Designing a nanobody against an Lcl C-terminal domain protein

The target is a bacterial protein containing an Lcl C-terminal domain, and the binder is a nanobody.

Target sequence: MIKAILTLTLTAVVSSAWFVPSFGSYGSDSTNIDTNYVRDDKQEVVIDNKNHKMFYDSKPTKRMHFIKAWSYCQKMDYLGKIDWRVPTKDESRDLLELSRSNVKSKHAFKNVDRERYWTSTEFRDGIDGWYVDFDLGRYSTEEFTKLYRVICVRDSKD

Starting nanobody: DVQLVESGGGLVQPGGSLRLSCAASGRTFSIDWMGWFRQAPGKEREFIGAIISDDTKIYYALSEKGRFTISRDNSKNTLYLQMNSLRPEDTAVYYCAAYVDDDDDPDDGTYYWGQGTLVTVSS

Predicted starting complex, target first:
Amino acid sequence: MIKAILTLTLTAVVSSAWFVPSFGSYGSDSTNIDTNYVRDDKQEVVIDNKNHKMFYDSKPTKRMHFIKAWSYCQKMDYLGKIDWRVPTKDESRDLLELSRSNVKSKHAFKNVDRERYWTSTEFRDGIDGWYVDFDLGRYSTEEFTKLYRVICVRDSKD
Amino acid sequence: DVQLVESGGGLVQPGGSLRLSCAASGRTFSIDWMGWFRQAPGKEREFIGAIISDDTKIYYALSEKGRFTISRDNSKNTLYLQMNSLRPEDTAVYYCAAYVDDDDDPDDGTYYWGQGTLVTVSS
Repeated sequence: MIKAILTLTLTAVVSSAWFVPSFGSYGSDSTNIDTNYVRDDKQEVVIDNKNHKMFYDSKPTKRMHFIKAWSYCQKMDYLGKIDWRVPTKDESRDLLELSRSNVKSKHAFKNVDRERYWTSTEFRDGIDGWYVDFDLGRYSTEEFTKLYRVICVRDSKD
Repeated sequence: DVQLVESGGGLVQPGGSLRLSCAASGRTFSIDWMGWFRQAPGKEREFIGAIISDDTKIYYALSEKGRFTISRDNSKNTLYLQMNSLRPEDTAVYYCAAYVDDDDDPDDGTYYWGQGTLVTVSS
């Protein structure tokens, strides 16, 4: 009595696969998003919910000298608000996000350029004012006559 | 274009007074602000004060408050600097400056500088 043994031979088909090395697929996404800063896209402002501030973020201003920046923000009439001002050095420093690879502002801002922005704070009387640099992610001082941009701020009580 | 000419510099004794003038000519209706600066030998240029055209305020550096007075004669496009109680440390070249803001176009605007007038405070 002959038992037929069916032997199933699995032939492995070797396909020529190109080994493509993968690099950087696990780059650390260590960018910290500060959730206290929230953009209102309709009004084009950024709200700091922790400190109750509102920042203008519709378009970059022209460049202007330190004293003009102060007058510019005080004369600004935006959203029917007339209490706009230049942010202090400390308020402006708090807008920095050093983990960003491009513009080093808080992620909520859309219209901050990689440039220097005036603050309202003098460093040496009659010589220098403080500025924030969103390209380099630092703050320093410069002569009042230098032409920088400004981000106007107001207290957000509304 | 704007041209600025300072005058009134010279030699003065300590405790003396001096009045500097800056005559603006050319397209003077475009001037956004005018101001005074000075630079002593080996020192950084120092802001003294300014008048912004659409603001009636005169802005002074804190260090110069009380001794120096800025005024403007708009009918002659002339800026003045009255300096009182002069000290040897006030010895410098004094510059008039104007900023012309051509419009709201970003990156537009031009500084114009005079050639300066020397003030020497010495006994």

Numbering runs sequentially along each chain, not by an antibody scheme. The site includes a target helix bearing Ile67, Lys68, Trp70, Ser71, Gln74 and Lys75, with neighbouring loops around His65, Gly126 and Thr145. Each design edits the baseline, meaning the best design so far. All structures and binding outcomes here are computed, and none has been measured.

Design 1 makes Lys57Phe/Asp103Trp/Asp107Glu on the binder, and predicted binding is about level with the baseline. In CDR2, Phe57 lies against target Trp70, Ser71 and Gln74, where lysine only grazed Trp70. In CDR3, position 103 still has no steady partner, while Glu107 keeps the salt bridge to target Arg63 but loses the one to Arg149. Gains and losses may cancel, and the edits are dropped.

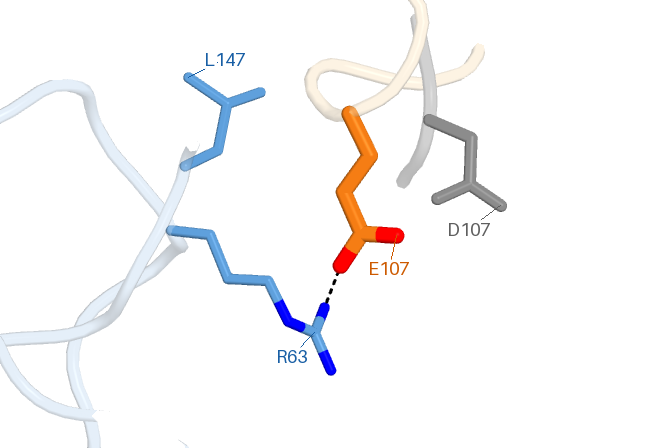
Asp107Glu near target Arg63 and Leu147, with the old side chain in gray overlaid on the new pose, the new one in orange and target residues in blue. Only one of the repeated predictions is pictured each time, with dashes for its possible hydrogen bonds; the text goes by what most predictions agree on, which may be fewer bonds.

With Trp33Ile/Asp108Glu/Tyr111Leu in design 2, recognition of the target is expected to improve greatly. In CDR1, Trp33 packed against and hydrogen-bonded to target His65, whereas Ile33 sits on the helix at Ile67, Lys68 and Ser71. In CDR3, position 108 trades glancing contact with target Lys62 and Arg63 for packing against Leu147. Leu111 keeps the tyrosine's contact with target His65 but gives up Thr145 and Leu147.

The nanobody also shifts, so that its Asp32 gains a salt bridge to target Lys75 and its Ile52 meets target Trp70. Removing bulky rings may let it settle against the helix, though no single edit can be credited. This becomes the baseline.

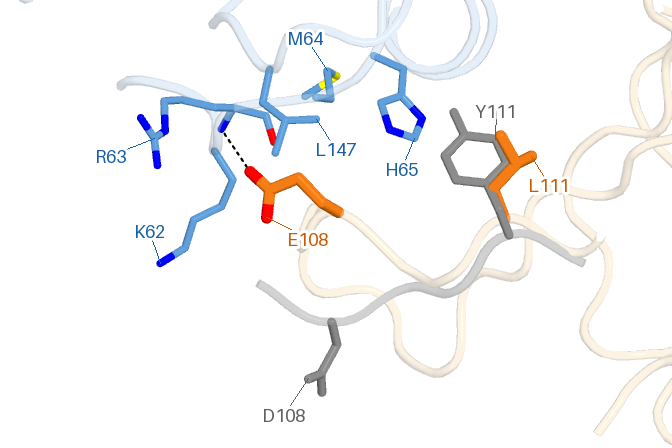
Asp108Glu and Tyr111Leu beside target Lys62, Arg63, His65 and Leu147.

Following Ile52Arg/Asp54Glu/Pro106Glu in design 3, the complex shows severely impaired binding in the model. In the baseline, Ile52 of CDR2 covers target Trp70, Ser71, Gln74 and Lys75, Pro106 of CDR3 rests on target Tyr72, and binder Asp54 has no steady partner. Disturbed packing could be responsible, but the variant cannot be placed reliably, so its contacts are unknown.

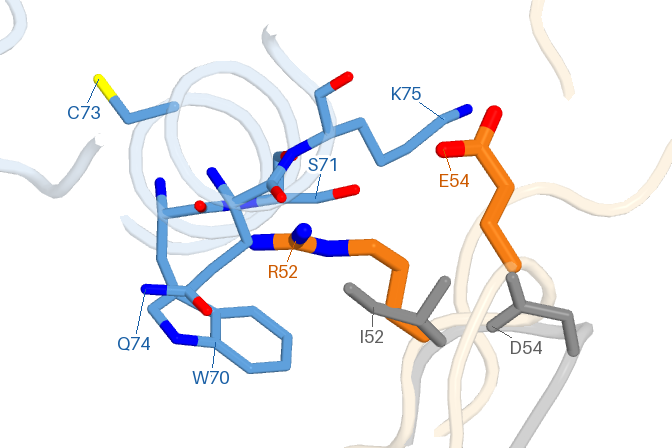
Ile52Arg and Asp54Glu near target Trp70, Ser71, Gln74 and Lys75.

Predicted binding after Asp32Glu/Asp105Tyr/Asp107Gln, design 4, is much weaker. Binder Asp32 pairs with target Lys68 and Lys75 and hydrogen-bonds to Ser71, while the two CDR3 aspartates only brush target Lys62. No dependable pose emerges. A longer acid may fit poorly between the lysines, or the loss of negative charge from CDR3 may matter.

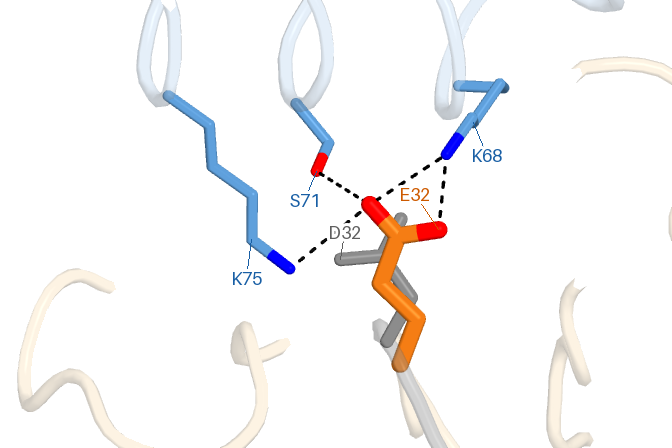
Asp32Glu with target Lys68, Ser71 and Lys75.

Design 5 puts Asp55Gly/Pro106Glu on the binder, and modelled binding falls far below the baseline. Asp55 in CDR2 has no stable contact to lose, whereas Pro106 leans on target Tyr72. Adding glycine and removing proline both loosen a backbone, which might explain why the variant has no clear position on the target.

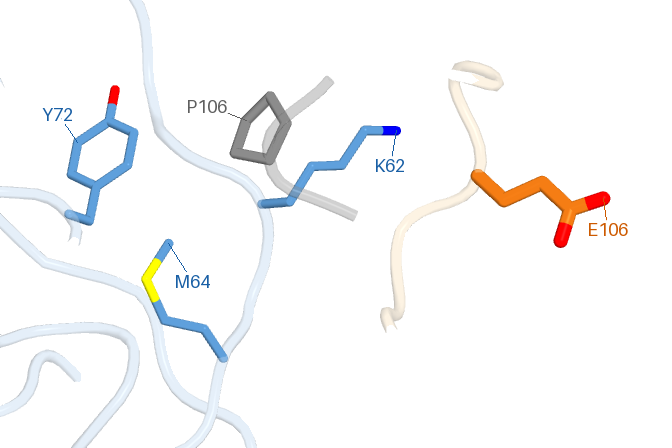
Pro106Glu near target Lys62, Met64 and Tyr72.

With Ile52Asp/Ile58Leu/Tyr99Arg in design 6, recognition is predicted to deteriorate sharply. Binder Ile52 lies on the helix, Ile58 only skims target Trp70, and Tyr99 of CDR3 packs against target His65 and Lys68. The new arrangement is uncertain, but burying an acid against tryptophan or bringing arginine near lysine could each be costly.

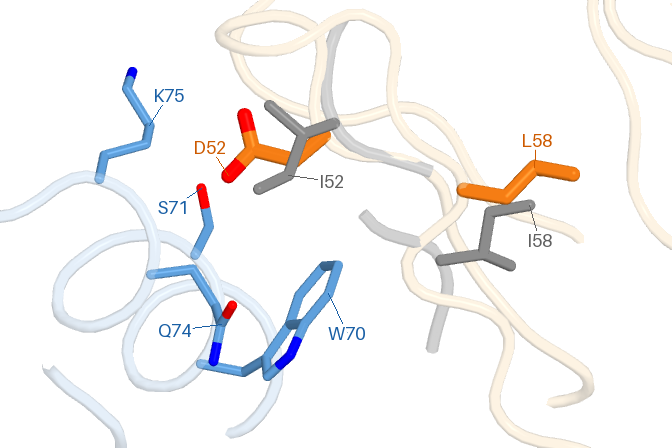
Ile52Asp and Ile58Leu beside target Trp70, Ser71, Gln74 and Lys75.

Following Ala50Leu/Asp107Glu/Leu111Ser in design 7, the complex shows far poorer computed binding. Ala50 in CDR2 sits at the edge of target Ile67 and Trp70, where leucine may be too large. Serine may forfeit the packing of binder Leu111 on target His65, while binder Asp107 has little contact to lose. Without a trustworthy pose, these remain guesses.

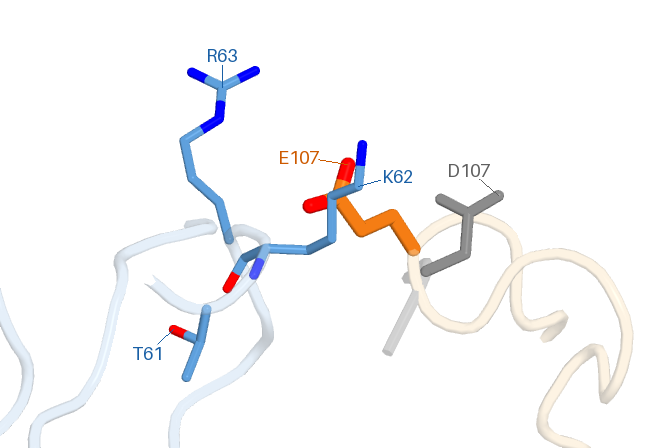
Asp107Glu near target Thr61, Lys62 and Arg63.

Binding after Lys57Asn/Asp101Gly, design 8, is predicted to be much weaker. Binder Lys57 stretches along target Trp70 and hydrogen-bonds to Gln74, and Asp101 in CDR3 forms a salt bridge with target Lys68. The variant's placement is unresolved, but asparagine has less reach and glycine cannot form that bridge.

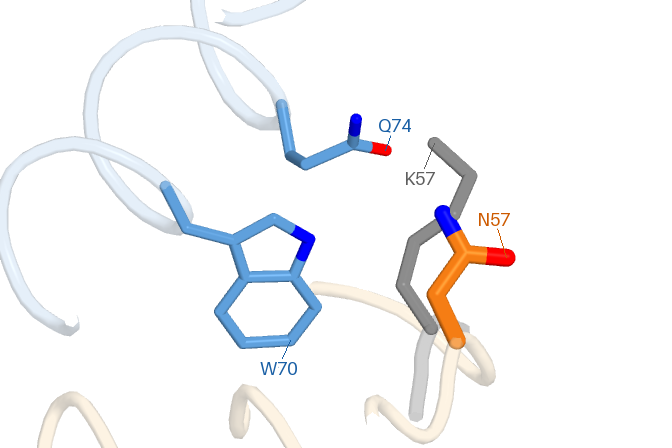
Lys57Asn with target Trp70 and Gln74.

Design 9 makes Asp32Asn/Asp101Glu/Asp105Ile, and predicted binding drops steeply from the baseline. Both binder partners of target Lys68 change, with Asp32 losing its charge and Asp101 growing longer. No reliable pose results. Disrupted salt bridges seem a likelier cause than the loss of Asp105, which hardly reaches target Lys62.

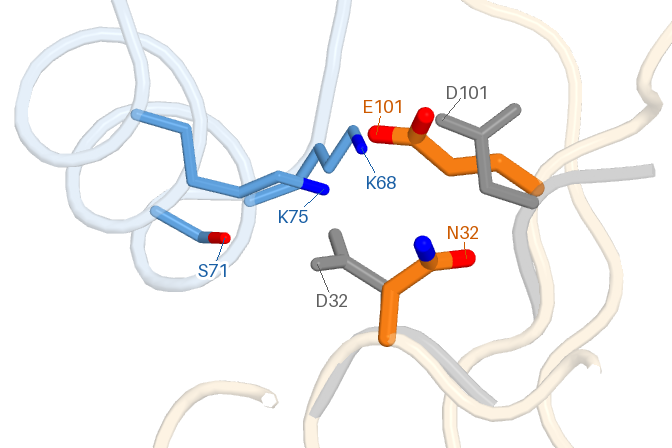
Asp101Glu and Asp32Asn near target Lys68, Ser71 and Lys75.

With Asp32Gln/Ile52Lys/Lys57His in design 10, recognition is expected to worsen greatly. The binder loses the acid between target Lys68 and Lys75, gains a positive charge near Lys75, and replaces the lysine bonded to target Gln74. Poorer charge matching is plausible, although the new contacts cannot be established.

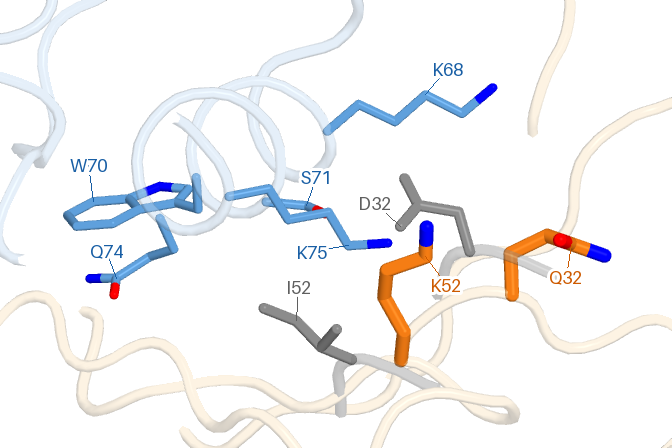
Ile52Lys and Asp32Gln with target Lys68, Trp70, Ser71, Gln74 and Lys75.

Following Asp32Leu/Ile33Gln/Tyr59Trp in design 11, the modelled complex shows heavily impaired binding. Leucine cannot make the salt bridges of binder Asp32, and glutamine brings a polar group to where Ile33 meets target Ile67. In CDR2, Tyr59 packs against target Ile67, Trp70 and Glu122 and hydrogen-bonds to the last, a fit tryptophan may not reproduce. The variant has no convincing pose.

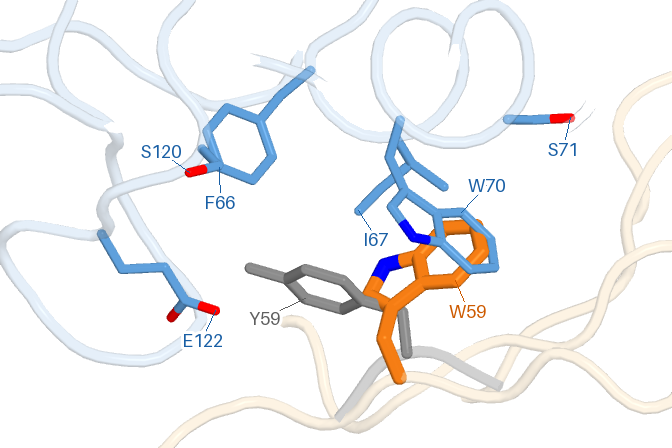
Tyr59Trp near target Ile67, Trp70 and Glu122.

Predicted binding after Ile33Thr/Ile52Asn, design 12, is weaker. Binder Thr33 keeps target Ile67, adds Trp70 and hydrogen-bonds to Ser71, but leaves Lys68. Binder Asn52 retains target Trp70 and Lys75 while losing Ser71 and Gln74. New hydrogen bonds, including one from binder Ser53 to target Lys75, apparently do not repay the loss of two hydrophobic side chains and of contacts with target Glu122 and Asp125.

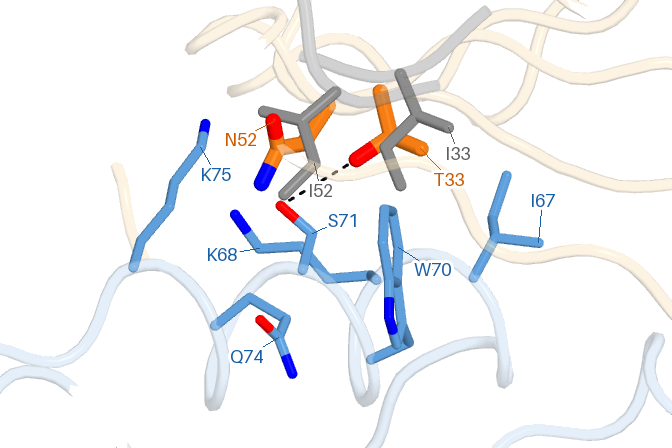
Ile52Asn and Ile33Thr with target Ile67, Lys68, Trp70, Ser71, Gln74 and Lys75.

Design 13 places Ile33His/Glu108Asp on the binder, and computed binding is far down against the baseline, still design 2. A polar ring may fit badly where Ile33 meets target Ile67, Lys68 and Ser71, and the shorter Asp108 may not reach target Leu147. The pose is too uncertain to check either idea.

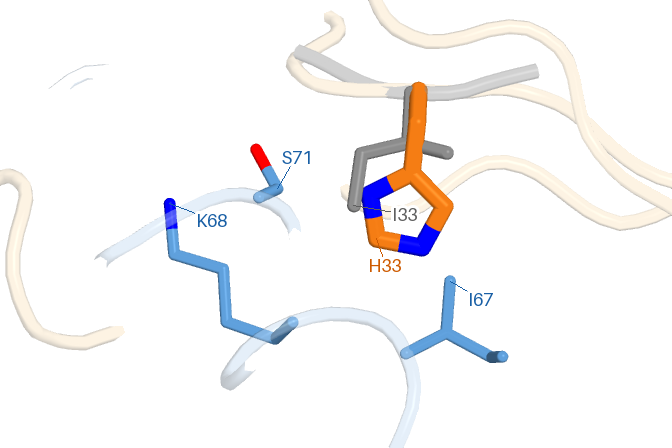
Ile33His beside target Ile67, Lys68 and Ser71.

With Tyr59Lys/Tyr99Ser/Glu108Ile in design 14, recognition is predicted to improve. Binder Lys59 preserves packing against target Ile67 and Trp70, presumably through its hydrocarbon stem, but lets go of Glu122. Ser99 replaces the tyrosine's packing on target His65 and Lys68 with a hydrogen bond to His65. Position 108 leaves target Leu147, and the isoleucine nestles among Lys62, Met64 and Lys68, with a backbone-to-backbone hydrogen bond to Arg63. Methionine and lysine stems offer a nonpolar surface that plausibly suits it. All three edits pass into the new baseline.

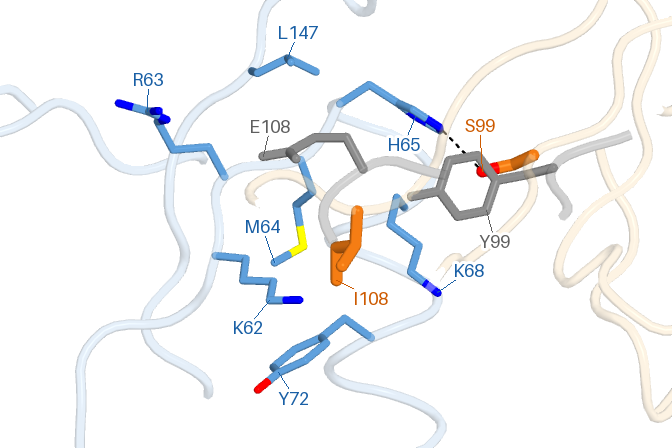
Glu108Ile and Tyr99Ser with target Lys62, Arg63, Met64, His65, Lys68 and Leu147.

Following Ile52Arg/Pro106Glu in design 15, the complex shows improved predicted binding. In this baseline, Ile52 packs only against target Trp70 and Ser71. Arg52 lies along target Trp70 and Lys75 and hydrogen-bonds to Ser71 and Gln74, which may offset the like charge of Lys75 and the Ser71 contacts lost by binder Asp32 and Ile33. Where Pro106 grazed target Lys62 and Arg63, Glu106 bonds backbone to backbone with Arg63. Both edits are kept. They also appeared in design 3, so the different outcome presumably reflects the changed baseline, the absence of Asp54Glu, or both.

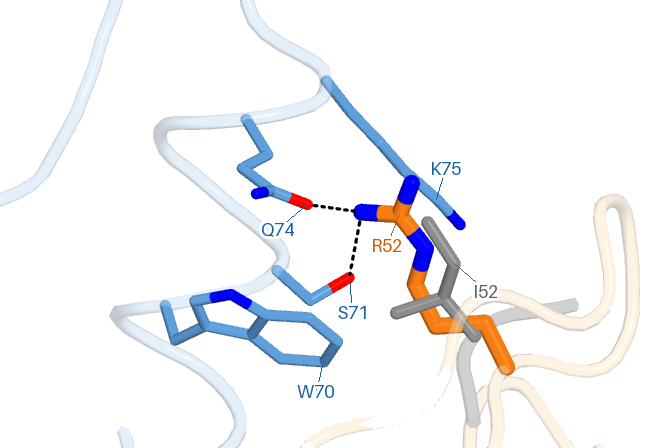
Ile52Arg with target Trp70, Ser71, Gln74 and Lys75.

Design 15 is the best overall, with a confidently modelled interface and far better predicted binding than the start. It carries Trp33Ile/Ile52Arg/Tyr59Lys/Tyr99Ser/Pro106Glu/Asp108Ile/Tyr111Leu.

Final nanobody: DVQLVESGGGLVQPGGSLRLSCAASGRTFSIDIMGWFRQAPGKEREFIGAIRSDDTKIKYALSEKGRFTISRDNSKNTLYLQMNSLRPEDTAVYYCAASVDDDDDEDIGTLYWGQGTLVTVSS

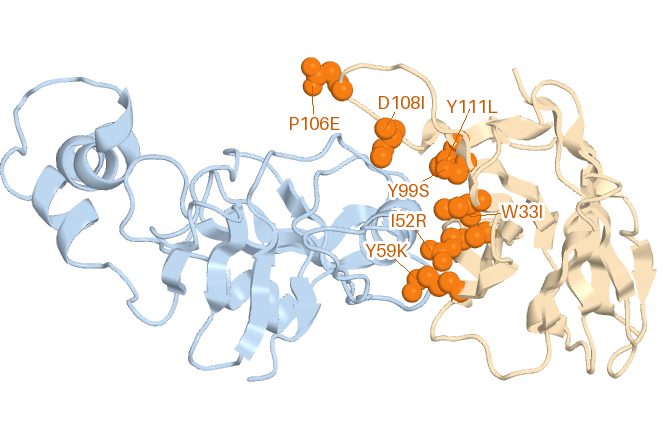
The whole final complex, with the target pale blue, the binder pale orange and side chains that differ from the start as orange spheres.

The predictions favor a binder that meets the target helix with both charge and packing. Aspartates at binder positions 32, 54 and 101 pair with target Lys68 or Lys75, and Asp32 reaches both. Isoleucine at 33 covers target Ile67 and Lys68, while long side chains at 52, 57 and 59 lie against target Trp70, with Arg52 adding hydrogen bonds.

In CDR3, they favor a small polar residue at 99 and leucine at 111 beside target His65, a hydrophobic residue at 108 against target Met64, and backbone hydrogen bonds along that target loop. From the framework, Phe47 packs against target Ile67, Gly126 and Phe144, and Glu44 pairs with target Arg124, though neither is tested by an edit.

The predictions argue against replacing binder Asp32 or Asp101, putting polar residues at 33, or using short polar ones at 52. Each warning rests on edits made in combination, and an edit disfavored in one setting can belong to a better design in another.